The target is a LicD/FKTN/FKRP nucleotidyltransferase domain-containing protein from a Candidatus Aminicenantes bacterium.

Target sequence: MNLNAAKQNFLEIKEIFDYLKIKFYLNDGTLLGAIRHAGGFIPWERDMDLRISAEDQGPHICEEFKKKGFKCRKVILYRGLISEYLIKKRGIHADIALNHYYPSEDVNVSLSCTPSIQNAVHPAKFCREDYFVDFLGTTTRVPNPPEEALEWIYGMSWRVPIKDGSYIKERVRISLEKYVEYFVKTESNRRETA

Starting binder sequence: MDVEKRYRDLDFAVEIVIDFAKSHLKGLSEKKKRELARIIKRLIRRLRESKKVFSSKEEREKKLEKYMKERQKDAKRLSEILKEDLDD

Predicted starting complex, target first:
């Protein structure tokens, strides 16, 4: 990944979300880079991973990103349920995943078209109290505490640099049954509030 | 957990991938439309195969794991196609 281009994209993403009054969080490999790689990208990283609340979704997301020269795609997963926004500029992609909050389990769930067993279910506490770190020379919001979030995502060995996806075998994953339950609950809630 | 419930959950999860693929067909290049159509056809065939089982419980569990892995691969490829289409 061209690190200068990725940094420029990130600065613009931050400006766009600030303009929209939308909180975003570093996620997955981008979060890992911020914490383990001295506030920078992992050198072999290929894209950026971000999260926003599902309550912040809307046509304004792609409208504003497109005004700033990004390509933007709203990913529709099932019966109008939006999974994420895919953006690209300067040859660099970013995934903006949506957090769906479930009060009964006190978790945020990102629903995706990728395998249901591997969907991320995060304790909601990670996004409850604001926590900021230096990232690319900016002050950037991360899951709180970020080290616990990285252990949740990658397992106990997250501090050790590994170029492939071998972390996956240590990650906490939801069962197929639980994925279907979250999907049905999310669709039912969207229908009720729409 | 009941193997048959796991199959019902898998079938629903496969329908999600089929609906996802269909939702994005109109916005893709002709080459990518053909690739999505092949994936949809494969997923539908797997739904039919999951319903023809006369095998033992052990064989049904093995096939369930195989179908889950295949769904994961197809869902990942669909996500990649959407990213590649953004490059155009």

All structures and binding effects described here are computed predictions rather than measurements.

## Variant 1: H24D

His24, in the binder's first helix, rests against target Val75 and Ile76 and hydrogen-bonds to the Ile76 backbone. Versus the starting design, our initial template, H24D is probably a far weaker binder. Aspartate makes only a backbone hydrogen bond to target Arg73, and binder Phe20 and Ser23 also lose contacts, suggesting that the histidine anchors this stretch of helix.

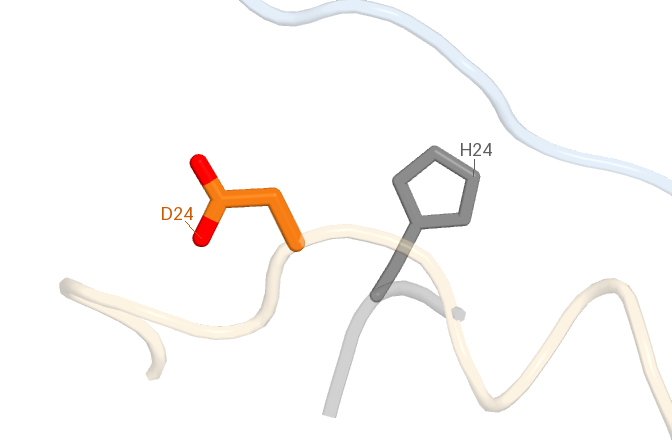
H24D, with the old binder superposed on the new pose and the old side chain gray, the new orange and target residues blue, though none is near enough to appear here. These views use one predicted model apiece and draw its polar contacts as dashes; the text counts only contacts that most of the models share.

## Variant 2: S79R

Ser79, in the binder's third helix, only grazes target Cys113. The predicted consequence of S79R for complex formation is a gain. Arginine forms salt bridges with target Glu84 and Asp95, apparently reaching acidic groups too distant for serine. This variant becomes the template.

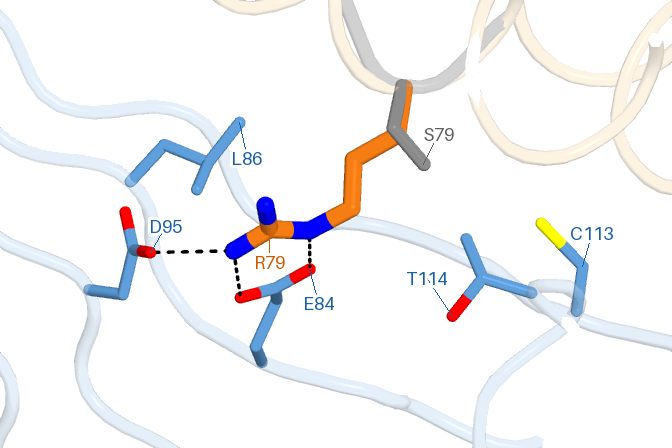
S79R with target Glu84, Leu86, Asp95, Cys113 and Thr114.

## Variant 3: A75I

Binder Ala75, in the third helix, lies against target Cys113. The computed affinity of A75I comes out far behind the template's. Isoleucine touches target Cys113, Thr114 and Pro115, but binder Arg71 loses its hydrogen bond to the Cys113 backbone. The branched side chain may wedge the helix away from this loop.

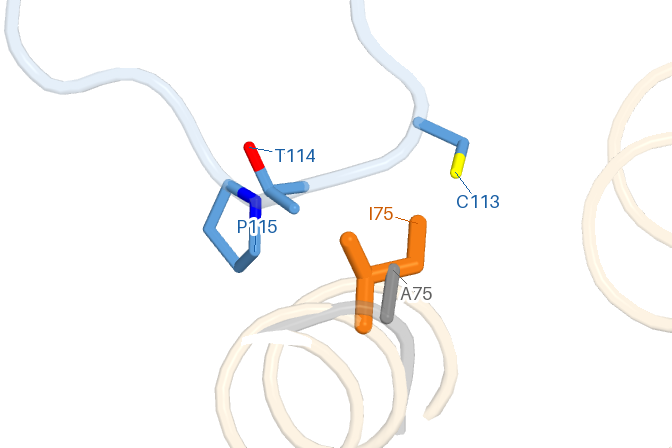
A75I with target Cys113, Thr114 and Pro115.

## Variant 4: F20W and D87G

In the binder's first helix, Phe20 contacts target Val75, Leu77 and Cys113; at the end of the third, Asp87 forms a salt bridge with target Lys88 and a hydrogen bond with His93. Together, F20W and D87G reduce predicted affinity. Tryptophan keeps the same partners, whereas glycine gives up both polar interactions. That loss is a plausible cause, although tryptophan's bulk may contribute.

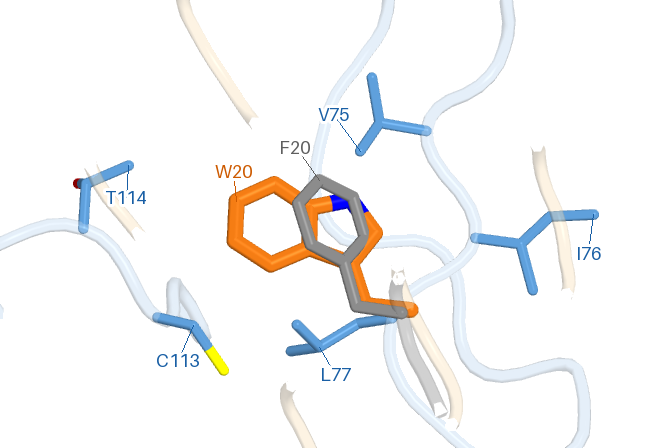
F20W with target Val75, Ile76, Leu77, Cys113 and Thr114.

## Variant 5: H24V

This mutation again replaces the binder histidine that contacts target Val75 and Ile76. Versus the template, H24V is probably a much weaker binder. Valine finds no lasting partner, and the backbone hydrogen bond from binder Phe20 to target Leu77 disappears. Neither aspartate nor valine seems able to reproduce histidine's combination of reach, flat surface and hydrogen bonding.

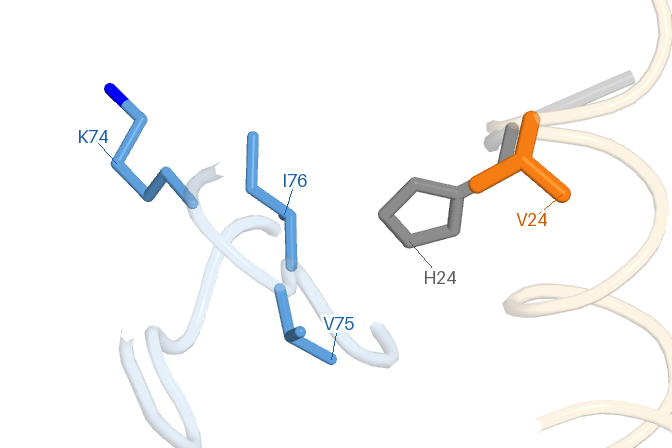
H24V with target Lys74, Val75 and Ile76.

## Variant 6: I16L and D87N

Ile16, in the binder's first helix, meets target Leu77, Tyr78 and Phe183, while binder Asp87 pairs with target Lys88. For I16L with D87N, the modelled effect on complex formation is a loss. Leucine no longer contacts Leu77; asparagine hydrogen-bonds to Lys88 and His93 but cannot form a salt bridge. Both variants that remove this charge fall behind, though neither isolates it.

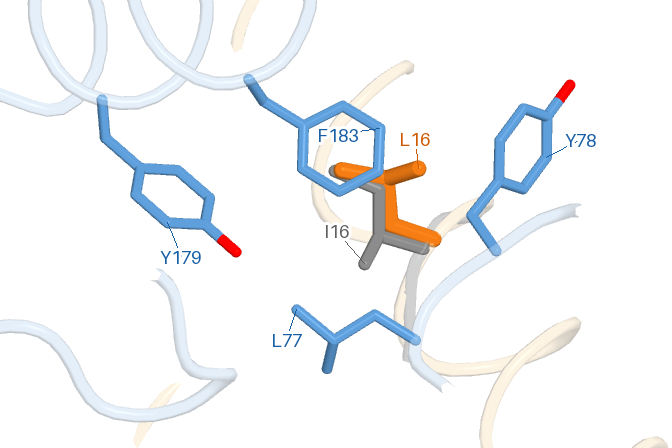
I16L with target Leu77, Tyr78, Tyr179 and Phe183.

## Variant 7: D19P

Binder Asp19, within the first helix, leans on target Tyr78 and hydrogen-bonds to the Arg79 backbone. The predicted affinity of D19P comes out far behind the template's. The complex cannot be modelled reliably, so its contacts are unknown. Proline lacks an amide hydrogen and probably distorts the helix.

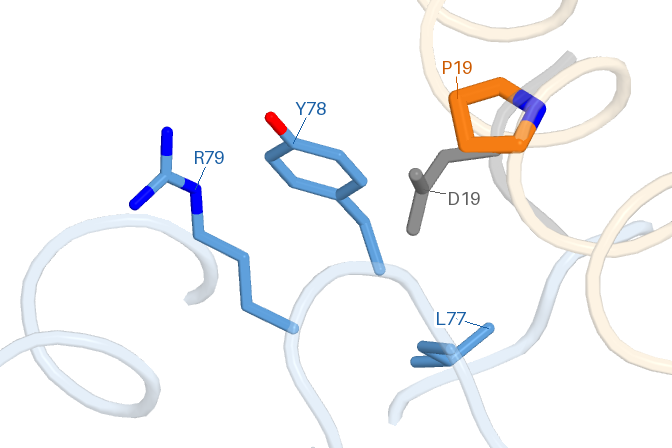
D19P with target Leu77, Tyr78 and Arg79.

## Variant 8: L10S and R71K

Binder Leu10, in the first helix, brushes target Leu176, and binder Arg71, in the third, hydrogen-bonds to the target's Cys113 backbone. L10S with R71K lowers computed affinity. Serine remains peripheral, while lysine rests on target Ser116 without that hydrogen bond. Positive charge alone may not replace arginine's guanidinium group, although L10S could share responsibility.

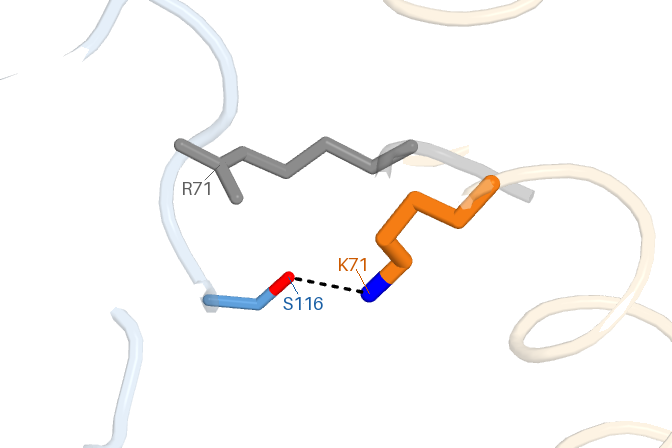
R71K with target Ser116, the old binder superposed on the new pose.

## Variant 9: F20A and K83V

Binder Phe20 covers target Val75, Leu77 and Cys113, and binder Lys83, in the third helix, forms salt bridges with target Asp47 and Asp95. F20A with K83V probably binds about as well as the template, which is retained. Alanine preserves the backbone hydrogen bond to Leu77, and valine exchanges the salt bridges for packing against target Leu86 and His93. Either the lost contacts matter little or the mutations offset each other.

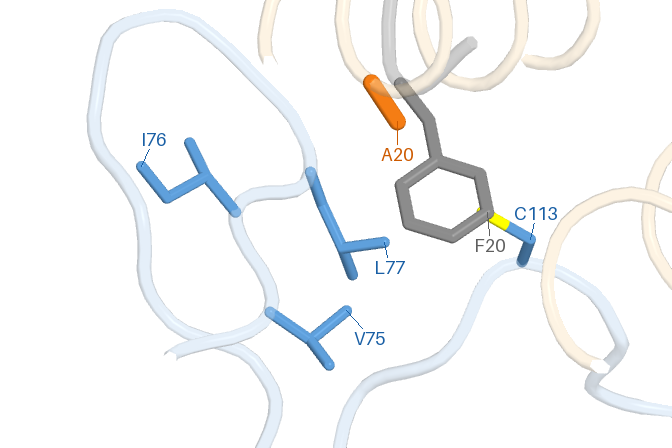
F20A with target Val75, Ile76, Leu77 and Cys113.

## Variant 10: D19S and F20N

Binder Asp19 and Phe20 sit beside the target strand running from Val75 to Tyr78. The expected consequence of D19S with F20N is a gain in complex formation. Serine hydrogen-bonds to the target backbone at Leu77 and asparagine to that at Ile76, while position 20 keeps its backbone bond to Leu77. Compact polar side chains seem to satisfy the strand's exposed peptide groups, though their separate contributions are unresolved. Both mutations enter the template.

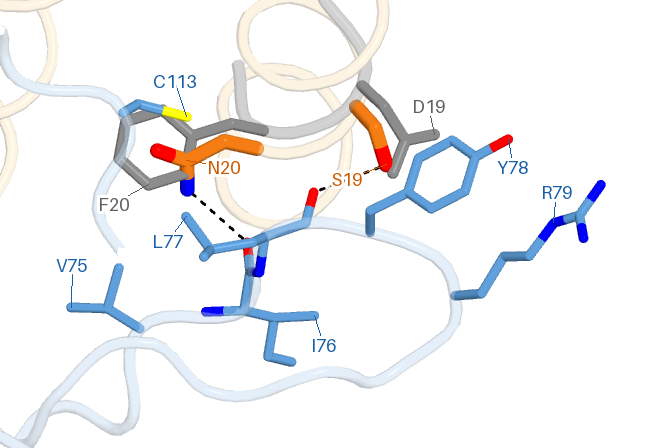
D19S and F20N with target Val75, Ile76, Leu77, Tyr78, Arg79 and Cys113.

## Variant 11: R6M and S19A

In the binder's first helix, Arg6 has no stable target partner, while Ser19 bonds to the target's Leu77 backbone. The modelled affinity of R6M with S19A comes out behind the template's. Methionine merely skims target Leu176. Alanine still touches target Tyr78, but the side-chain hydrogen bonds from both positions 19 and 20 vanish, suggesting that the serine hydroxyl supports its neighbor. An effect of R6M cannot be excluded.

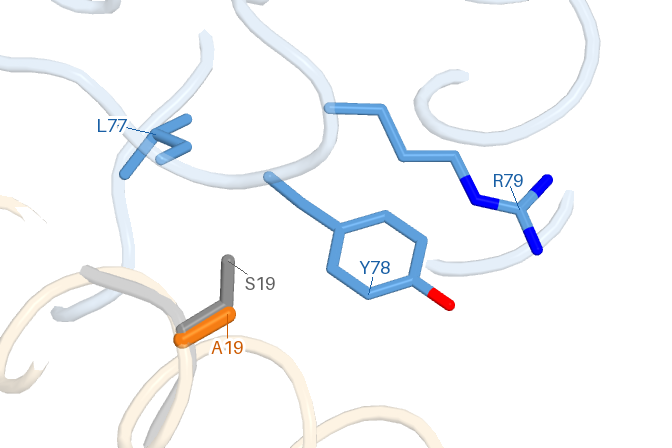
S19A with target Leu77, Tyr78 and Arg79.

## Variant 12: I16V

Binder Ile16 now nestles among target Tyr78, Tyr179 and Phe183. I16V is roughly neutral with respect to predicted affinity and is not adopted. Valine loses Tyr179 but keeps the other two rings, which apparently provide enough hydrophobic contact.

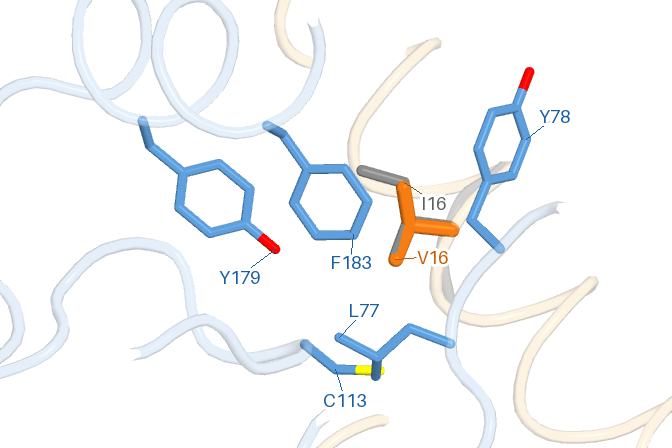
I16V with target Leu77, Tyr78, Cys113, Tyr179 and Phe183.

## Variant 13: I16V and K26E

The same mutation at the aromatic patch is paired with one at binder Lys26, a first-helix residue without persistent target contacts. Versus the template, I16V with K26E is probably an equally good binder, and the template stays. Valine here touches only target Phe183. Glutamate also remains unengaged, which likely explains why the charge reversal is tolerated.

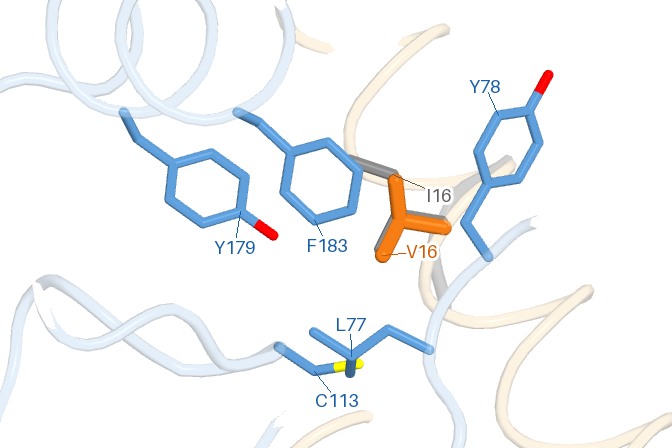
I16V in the double variant, with target Leu77, Tyr78, Cys113, Tyr179 and Phe183.

## Variant 14: D9A and D88N

Binder Asp9, in the first helix, lies against target Leu176 and Val180; the binder's terminal Asp88 makes a backbone hydrogen bond to target Lys71. D9A with D88N makes essentially no predicted difference to complex formation, and neither is kept. Alanine shifts to target Glu177, and asparagine just reaches target Arg73. Neither aspartate seems essential, although a new salt bridge from binder Arg6 to Glu177 may compensate.

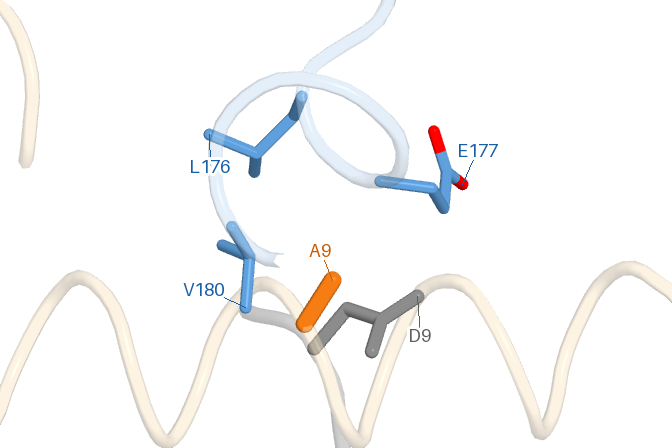
D9A with target Leu176, Glu177 and Val180.

## Variant 15: I16A and D88E

These mutations replace binder Ile16, at the target's aromatic patch, and Asp88, beside target Lys71. The computed affinity of I16A with D88E comes out behind the template's. Glutamate preserves the backbone bond, but alanine touches only target Tyr78, and binder Ser19 and Asn20 lose their side-chain hydrogen bonds. Alanine is probably too small to seat the helix where valine suffices, though its effect is not isolated.

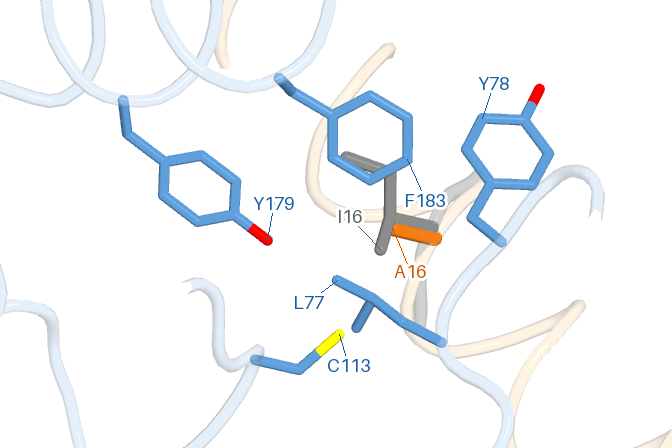
I16A with target Leu77, Tyr78, Cys113, Tyr179 and Phe183.

## Variant 16: D9G and R71E

Binder Asp9 contacts target Leu176 and Val180, and binder Arg71 bonds to the target's Cys113 backbone. D9G with R71E sharply reduces predicted affinity. Glycine scarcely reaches the target, glutamate has no regular partner, and binder Val17 and Ala75 lose contact with Cys113. Glutamate cannot donate arginine's hydrogen bond and glycine may loosen the first helix, so either could be responsible.

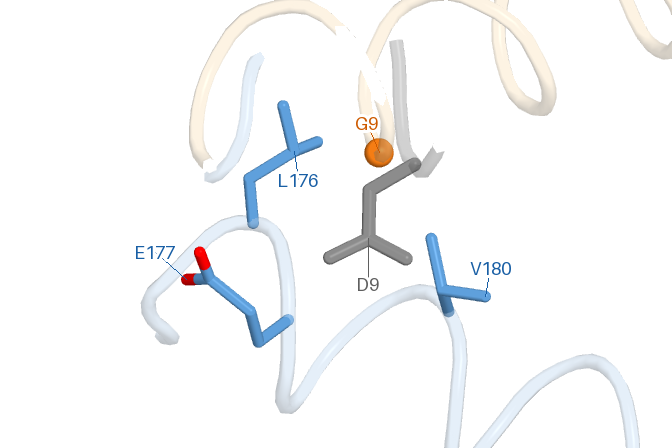
D9G with target Leu176, Glu177 and Val180.

## The resulting design

The best design is variant 10, which carries D19S, F20N and S79R. It is predicted to bind far better than the starting design, with a confidently modelled interface.

Final binder sequence: MDVEKRYRDLDFAVEIVISNAKSHLKGLSEKKKRELARIIKRLIRRLRESKKVFSSKEEREKKLEKYMKERQKDAKRLREILKEDLDD

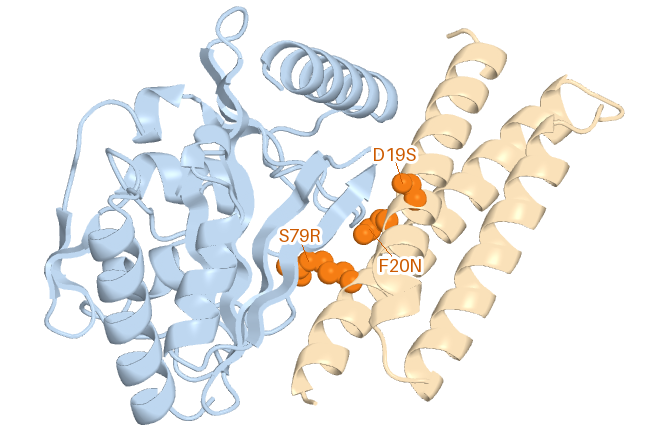
The final complex, with the target pale blue, the binder pale orange and side chains that differ from the start as orange spheres.

The predictions favor a first helix that hydrogen-bonds to the target backbone at Ile76 and Leu77 through Ser19, Asn20 and His24. They also favor isoleucine or valine at binder position 16, against the target's aromatic patch around Phe183, which the untested binder Phe12 also covers.

In the third helix, they favor Arg79 facing target Glu84 and Asp95, and a small residue at position 75 beside target Cys113. Paired mutations more tentatively support Arg71 for bonding to the Cys113 backbone and Asp87 opposite target Lys88, while binder positions 20 and 83 can lose the aromatic ring and the lysine together without evident cost. The changes most clearly disfavored are aspartate or valine in place of His24, branched bulk at position 75 and proline at position 19.